Student: The target is a nitroreductase domain-containing protein from Sutterella: MNSMLELVKHRYTAKRYDVNKPISDETLNDLLEVLRLSPSSVNIQPWHFYALKTKEALHAIRPAVKDFNLERTEHAPVIIVFAIEKHLDDAYVHRLMAQEAADGRFRGQFADPEFAAKLEAFRCASVKAYCSGADRGECWAANQCHIALGFLLLAAAGMGVDATTLGGMHFEKVDEILGLAAKGQKSVMACALGYRSSDDWNADAPKSRFPLDAVATIL

The starting minibinder has 66 residues: MEEFYEGLDELFDEWKEKGISVSEAFDQLMELLDEYGLSPEKNPGLANEATGHFMQNVQEYEDEQQ

Modelled complex:
Amino acid sequence: MNSMLELVKHRYTAKRYDVNKPISDETLNDLLEVLRLSPSSVNIQPWHFYALKTKEALHAIRPAVKDFNLERTEHAPVIIVFAIEKHLDDAYVHRLMAQEAADGRFRGQFADPEFAAKLEAFRCASVKAYCSGADRGECWAANQCHIALGFLLLAAAGMGVDATTLGGMHFEKVDEILGLAAKGQKSVMACALGYRSSDDWNADAPKSRFPLDAVATIL
Amino acid sequence: MEEFYEGLDELFDEWKEKGISVSEAFDQLMELLDEYGLSPEKNPGLANEATGHFMQNVQEYEDEQQ
Repeated sequence: MNSMLELVKHRYTAKRYDVNKPISDETLNDLLEVLRLSPSSVNIQPWHFYALKTKEALHAIRPAVKDFNLERTEHAPVIIVFAIEKHLDDAYVHRLMAQEAADGRFRGQFADPEFAAKLEAFRCASVKAYCSGADRGECWAANQCHIALGFLLLAAAGMGVDATTLGGMHFEKVDEILGLAAKGQKSVMACALGYRSSDDWNADAPKSRFPLDAVATIL
Repeated sequence: MEEFYEGLDELFDEWKEKGISVSEAFDQLMELLDEYGLSPEKNPGLANEATGHFMQNVQEYEDEQQ
């Protein structure tokens, strides 16, 4: 039986990509849809995903790739940059709730404008609390992006797409190249996507994890 | 915390039986949260969970009345 567990057993961090195997637009759009549909704390969705797929975009980001990641990103047809929204303010919460209303999340008495205003004030207060620490909620937002990364990695495996999580980027330079500061955004991680080359040296490495009883307890 | 959950149950019953609006019930929910230190400013995680639970109970009751 091919299960999600079998996908997790067999996927791995690709280190070399086949230059002759692009990702189709349909597959890329499906993977972006997976990212969009990922869950987040209080549905905050504090992310923007940049899919770098053109030769021009991929070349432009090269100065931000740390040296040890150059080989493992060479020939990847797509790099996804995960950015956070830095300004999770009252206007942001308003837009979020407008989208939730449009999607049918508020019906019956919950559609009443007086109630909606009170719920919005409540959510604004809770989001301000999440963002009240010294980093103004950037860690909280980045944690949500890691949830979306988990969804992406498993979905990619299910579609036969190989992936490389990229923490080894000069993220300040990524921000400069993509102009993220002007958009109120900040990059926090990246992921290369593609199809492994036949000479990818990491394909045959055994997967290594702590034993189950070292990392999980059933109570 | 057991007293808090009892307060939630009482609020749901008051909404159901006394016919106060969801908006009025929400005001009372905010007062209850504040009383127990669970306001969204102090404990956004538990505040969101409690509020979601209340709203779910209201929706389920209304669905059953059809």

Where do they meet?

Tutor: The structures and changes in binding discussed here are all computed, not measured. The site is a largely helical stretch of the target from Phe106 to Tyr130, plus its loop residue Val42. Binder helices 2 and 3 cover target Phe110, Phe115, Leu119 and Phe122, while binder Asp27 forms a salt bridge with target Lys118. Each variant is built on the best design so far, the baseline, and compared with it.

Student: Binder Ala47 rests against target Phe122, and Glu62 hydrogen-bonds to target Gln109. What does A47R/E62D do?

Tutor: It is predicted to be severely damaging, and no reliable bound arrangement emerges. Arginine may be too large for alanine's place, though the two replacements cannot be judged separately.

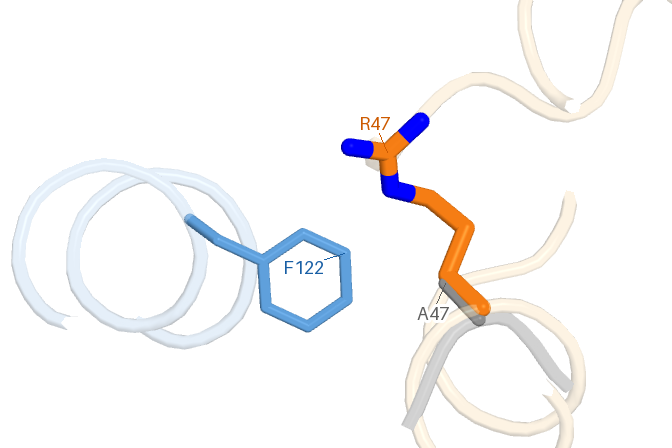
A47R beside target Phe122, with the old side chain gray, the new one orange and target residues blue. Throughout, dashed lines are the polar contacts of just the one model drawn; the text follows the consensus of the predictions, so the two can differ.

Student: And P44M/E62P? Besides Glu62, that changes Pro44, which lies against target Ser126, Ala129 and Tyr130.

Tutor: It comes out far behind in the prediction, with no dependable complex to inspect. Proline at 62 could disrupt helix 3, and methionine may fit poorly at that helix's start.

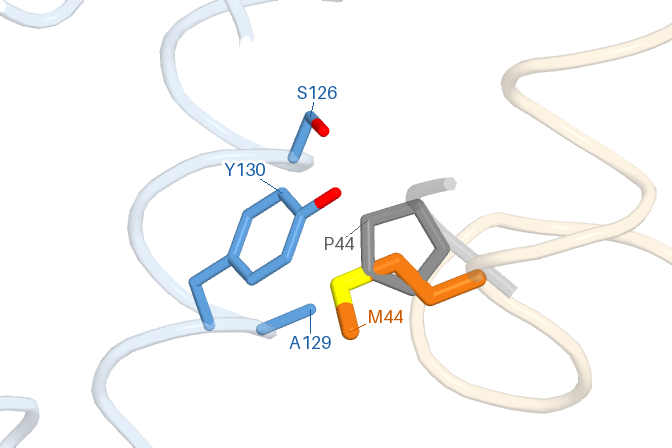
P44M with target Ser126, Ala129 and Tyr130.

Student: E41A/N48Q/E62A also replaces Glu62. Glu41 touches target Ala125, while Asn48 touches target Val42 and Phe122 and hydrogen-bonds to Ser126.

Tutor: This is predicted to be damaging. Ala41 only grazes the target, Gln48 keeps just target Val42, and Ala62 has no lasting contact. Any of those losses could contribute.

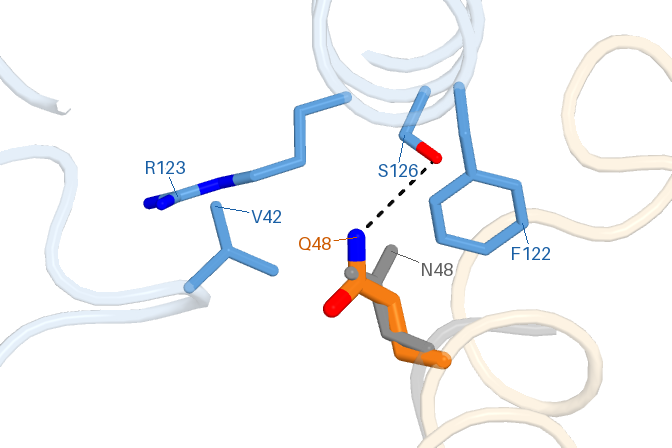
N48Q with target Val42, Phe122, Arg123 and Ser126.

Student: What about L33F/E62K, changing Leu33, which grazes target Phe122, along with the partner of target Gln109?

Tutor: The pair falls far behind in the prediction. Phe33 meets target Phe122, but Lys62 hardly reaches Gln109, and binder Gln59 leaves target Arg107. Repulsion between lysine and that arginine is possible, as is crowding by the new ring.

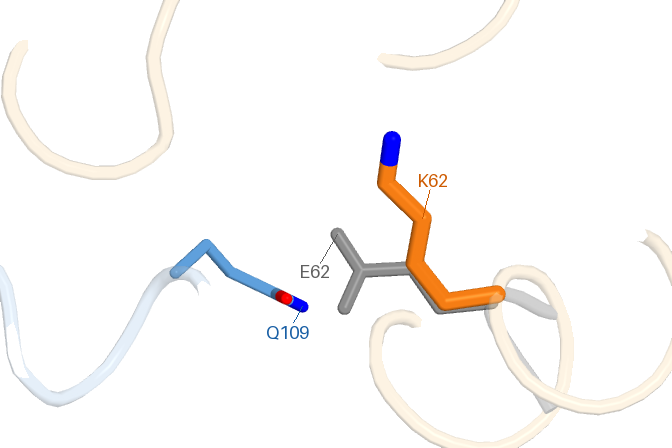
E62K beside target Gln109.

Student: L46A/E62M changes that same partner of target Gln109, plus Leu46, which has no lasting target contact.

Tutor: It is predicted to be advantageous and becomes the baseline. Met62 lies against target Gln109 and Phe110, and binder Trp15 gains a hydrogen bond to Gln109, although binder Gln59 leaves Arg107. Ala46 stays off the interface. A flexible nonpolar chain plausibly suits Phe110, but neither replacement is tested alone.

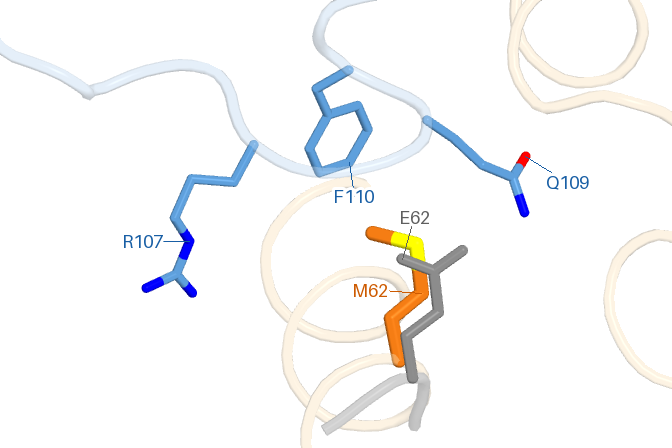
E62M with target Arg107, Gln109 and Phe110.

Student: How does A47K fare alone, at the alanine against target Phe122?

Tutor: It is predicted to be highly damaging, and the binder cannot be placed reliably. That suggests a long, charged side chain does not fit beside this ring.

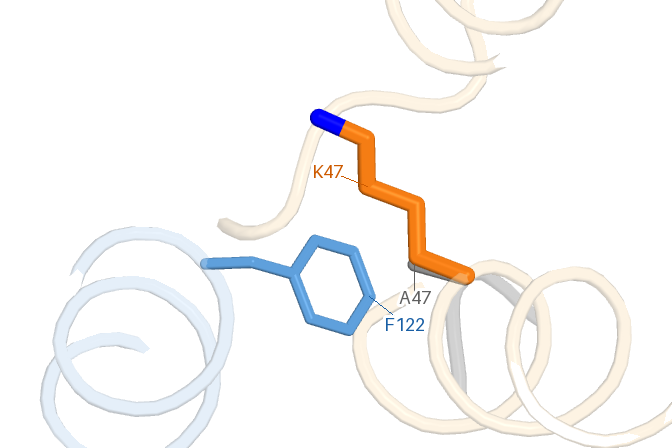
A47K beside target Phe122.

Student: Phe26 sits among target Phe115, Lys118, Leu119 and Phe122. What happens with F26M?

Tutor: It comes out behind in the prediction. Met26 keeps those neighbours, but binder Val22 loses its backbone hydrogen bond to target Gln109, and binder Gln59 leaves Phe110. A broad, rigid ring probably fills this space better.

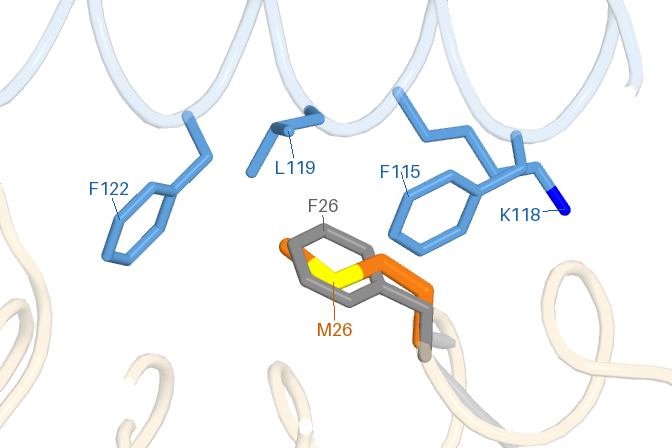
F26M among target Phe115, Lys118, Leu119 and Phe122.

Student: And G45D, where glycine only brushes target Tyr130?

Tutor: That comes out ahead in the prediction and joins the baseline. Asp45 settles against Tyr130 and hydrogen-bonds to it. A carboxylate is a good acceptor for a tyrosine hydroxyl, which seems to outweigh the lost bond between binder Asn48 and target Ser126.

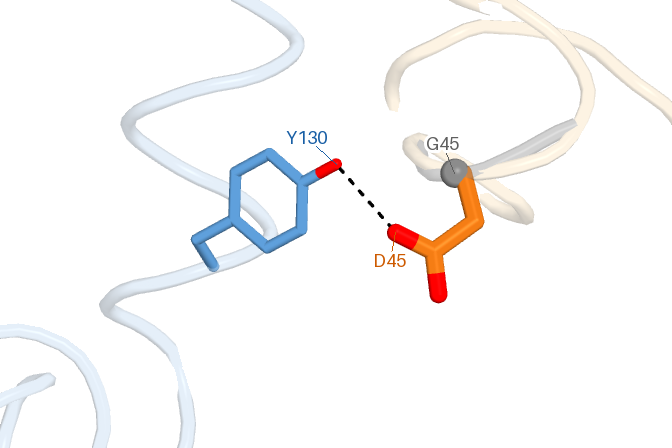
G45D beside target Tyr130.

Student: What of S21H/L33Y/A47N? Ser21 skims target Gln109, Leu33 skims target Phe122, and Ala47 rests on that ring.

Tutor: The combination is predicted to be severely damaging and yields no trustworthy complex. Enlarging Ala47 is again a suspect, though the other replacements may contribute.

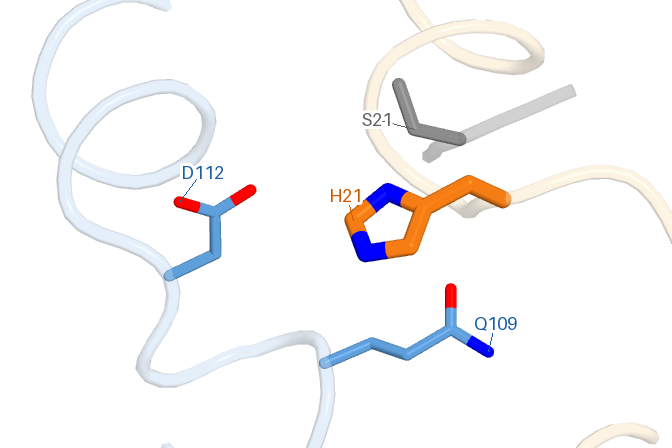
S21H with target Gln109 and Asp112.

Student: In Y36F/T51N, Tyr36 has no regular target partner, while Thr51 touches target Phe122.

Tutor: The pair is predicted to be tolerated, without a gain, so the baseline stands. Asn51 keeps the Phe122 contact, binder Asn48 loses it, and Phe36 remains off the interface.

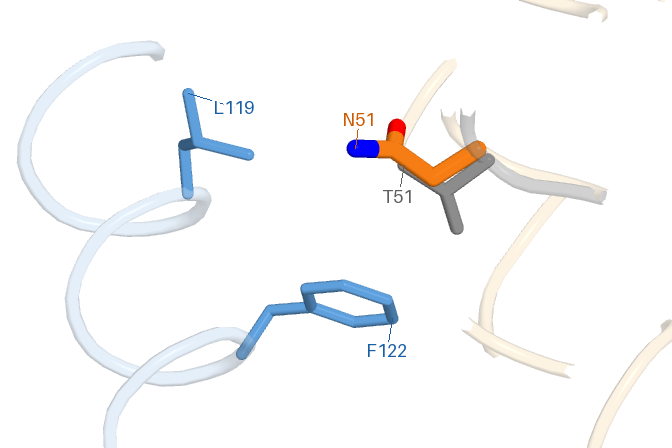
T51N with target Leu119 and Phe122.

Student: What about W15N/F26L/M62L? Trp15 bonds to target Gln109, Phe26 spans target Phe115 to Phe122, and Met62 covers target Gln109 and Phe110.

Tutor: It lands far behind in the prediction. Asn15 loses contact, Leu26 misses target Phe122, Leu62 merely brushes its partners, and binder Met55 leaves target Leu119. Binder Ile20 gains a backbone hydrogen bond to Gln109, but the shorter side chains together probably leave the interface too loose.

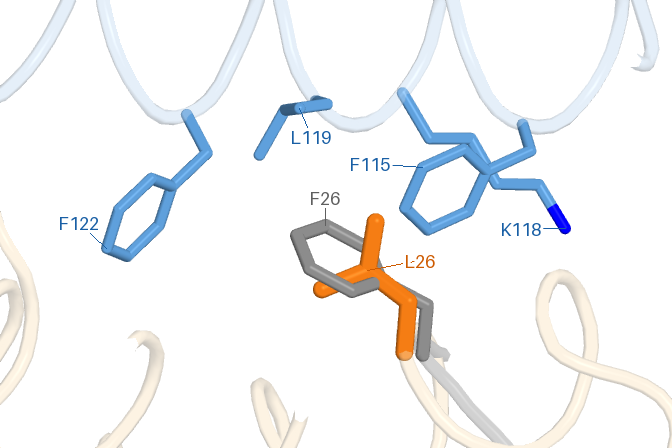
F26L among target Phe115, Lys118, Leu119 and Phe122.

Student: And M1N/W15Y/T51N? Met1 is off the interface, Trp15 bonds to target Gln109, and Thr51 meets target Phe122.

Tutor: This is predicted to be advantageous, and all three enter the baseline. Tyr15 and Asn51 keep those contacts, and Asn1 makes none. Binder Asn48 trades target Phe122 for a hydrogen bond to Tyr130, Met62 adds target Gly108, and binder Val22 and Ser23 lose backbone hydrogen bonds. Tyrosine, aromatic and able to hydrogen-bond, may suit Gln109, but no single replacement can take the credit.

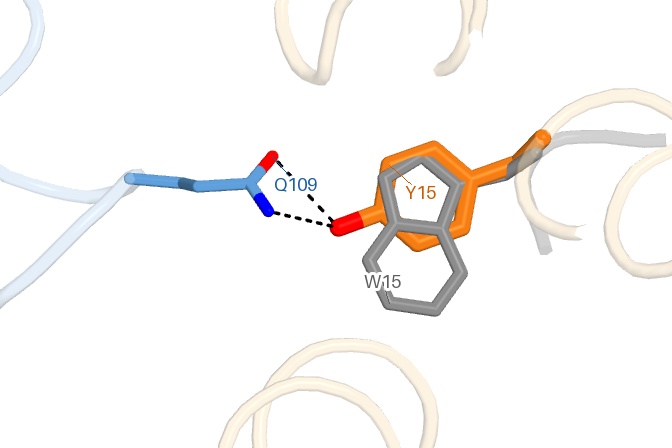
W15Y beside target Gln109.

Student: Neither Glu6 nor His53 keeps contact with the target. What does E6D/H53Y do?

Tutor: It comes out level in the prediction and is not kept. Neither new residue engages the target, which probably explains that.

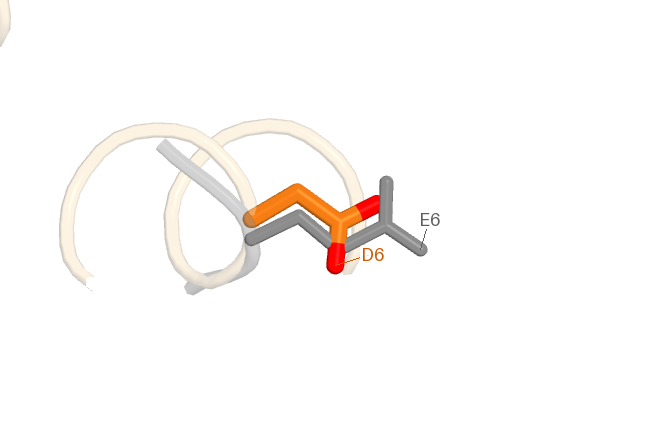
E6D, with no target residue close enough to draw.

Student: Gly52 also lacks a lasting target contact. How about G52D?

Tutor: It is predicted to be tolerated, leaving the baseline unchanged. Asp52 finds no target partner, and binder Tyr15 loses its packing against target Gln109 at no evident cost.

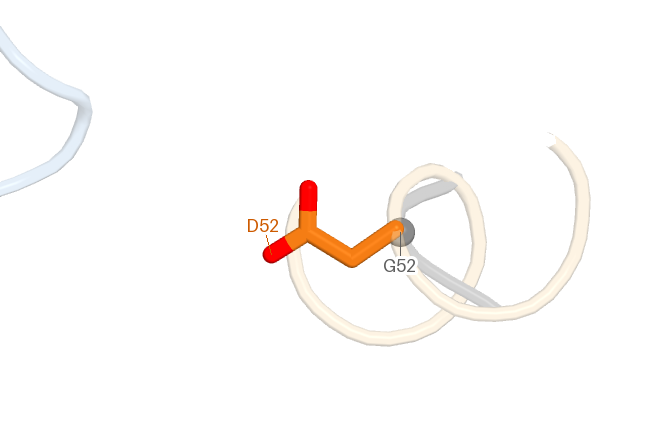
G52D, with no target residue near enough to show.

Student: And I20L, at a loop residue with no consistent target contact?

Tutor: The prediction is about even, so Ile20 stays. Leu20 brushes target Gln109 while binder Tyr15 stops nestling against it, apparently a minor exchange.

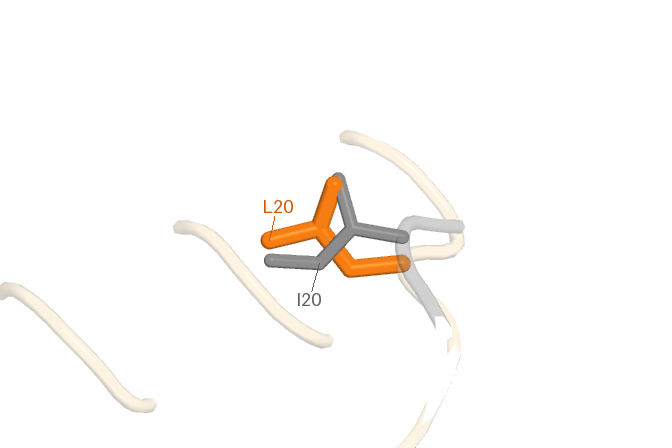
I20L, with no target residue within drawing range.

Student: F26I/M30D changes Phe26, among target Phe115, Lys118, Leu119 and Phe122, and Met30, which also touches Phe122.

Tutor: It is predicted to be very damaging, with no credible bound structure. Isoleucine lacks the ring's reach, and aspartate would put a charge against a nonpolar surface. Either could be responsible.

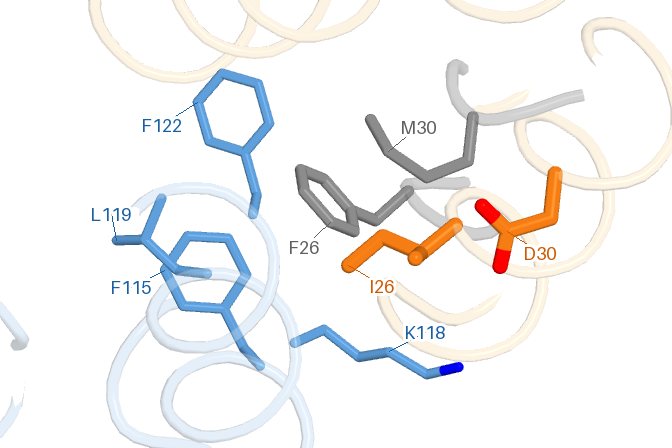
F26I/M30D with target Phe115, Lys118, Leu119 and Phe122.

Student: What about S39T, at a loop serine that holds no target contact?

Tutor: This is predicted to be tolerated and is not carried forward. Threonine is chemically similar and likewise stays off the target.

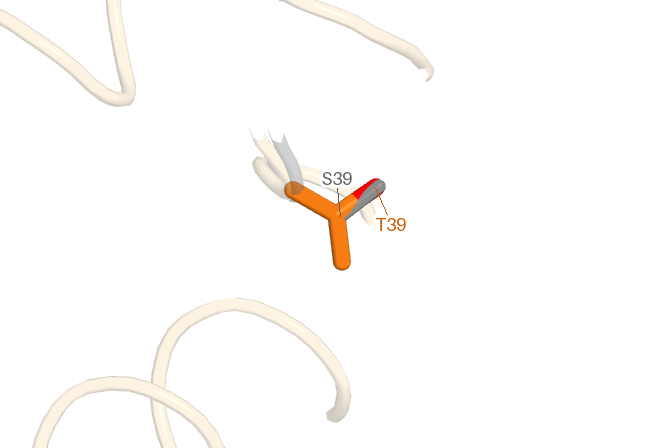
S39T, with no target residue close enough to appear.

Student: And P44F/M55I/V58E? Pro44 meets target Ser126, Ala129 and Tyr130, Met55 meets target Phe110, Phe115 and Leu119, and Val58 touches that same Phe110.

Tutor: It comes out far behind in the prediction, and its placement is too uncertain to read contacts from. Bulk at 44, branching at 55 and charge at 58 are all possible causes.

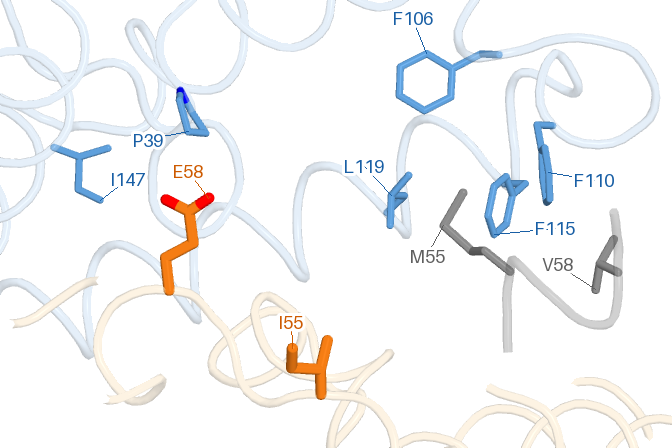
M55I/V58E laid onto the earlier design's pose, with target Pro39, Phe106, Phe110, Phe115, Leu119 and Ile147.

Student: Which design is best overall?

Tutor: The one carrying M1N/W15Y/G45D/L46A/T51N/E62M, which comes out far ahead of the start in the prediction and has a confidently modelled interface: NEEFYEGLDELFDEYKEKGISVSEAFDQLMELLDEYGLSPEKNPDAANEANGHFMQNVQEYMDEQQ

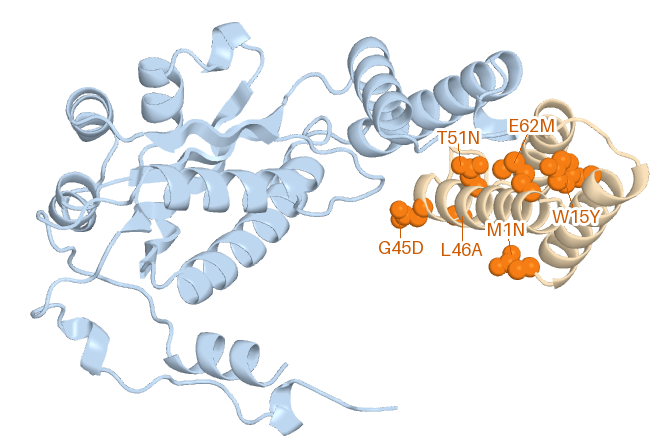
The final complex, with the target pale blue, the binder pale orange and side chains that differ from the start as orange spheres.

Student: So what does this target want from a binder?

Tutor: The predictions favor close nonpolar cover of target Phe110, Phe115, Leu119 and Phe122. On the binder, that means an aromatic ring at 26 and a small residue at 47, supported by Val22, Met30, Pro40, Phe54, Met55 and Val58. Methionine appears to suit 62, though its predicted gain comes paired with L46A.

Around that core they favor polar partners: aspartate at 45 for target Tyr130, the only gain traced to a single replacement, and probably a hydrogen-bonding aromatic at 15 for target Gln109. In the final model, binder Asn48 also bonds to Tyr130, and Ser23 and Asp27, never varied, hold target Lys118.

The predictions argue against lysine at 47 and against giving up the ring at 26. Less certainly, because those replacements come in combinations, they discourage other large residues at 47, charge at 30 or 58, and replacing Pro44. Changes confined to positions off the interface make little predicted difference.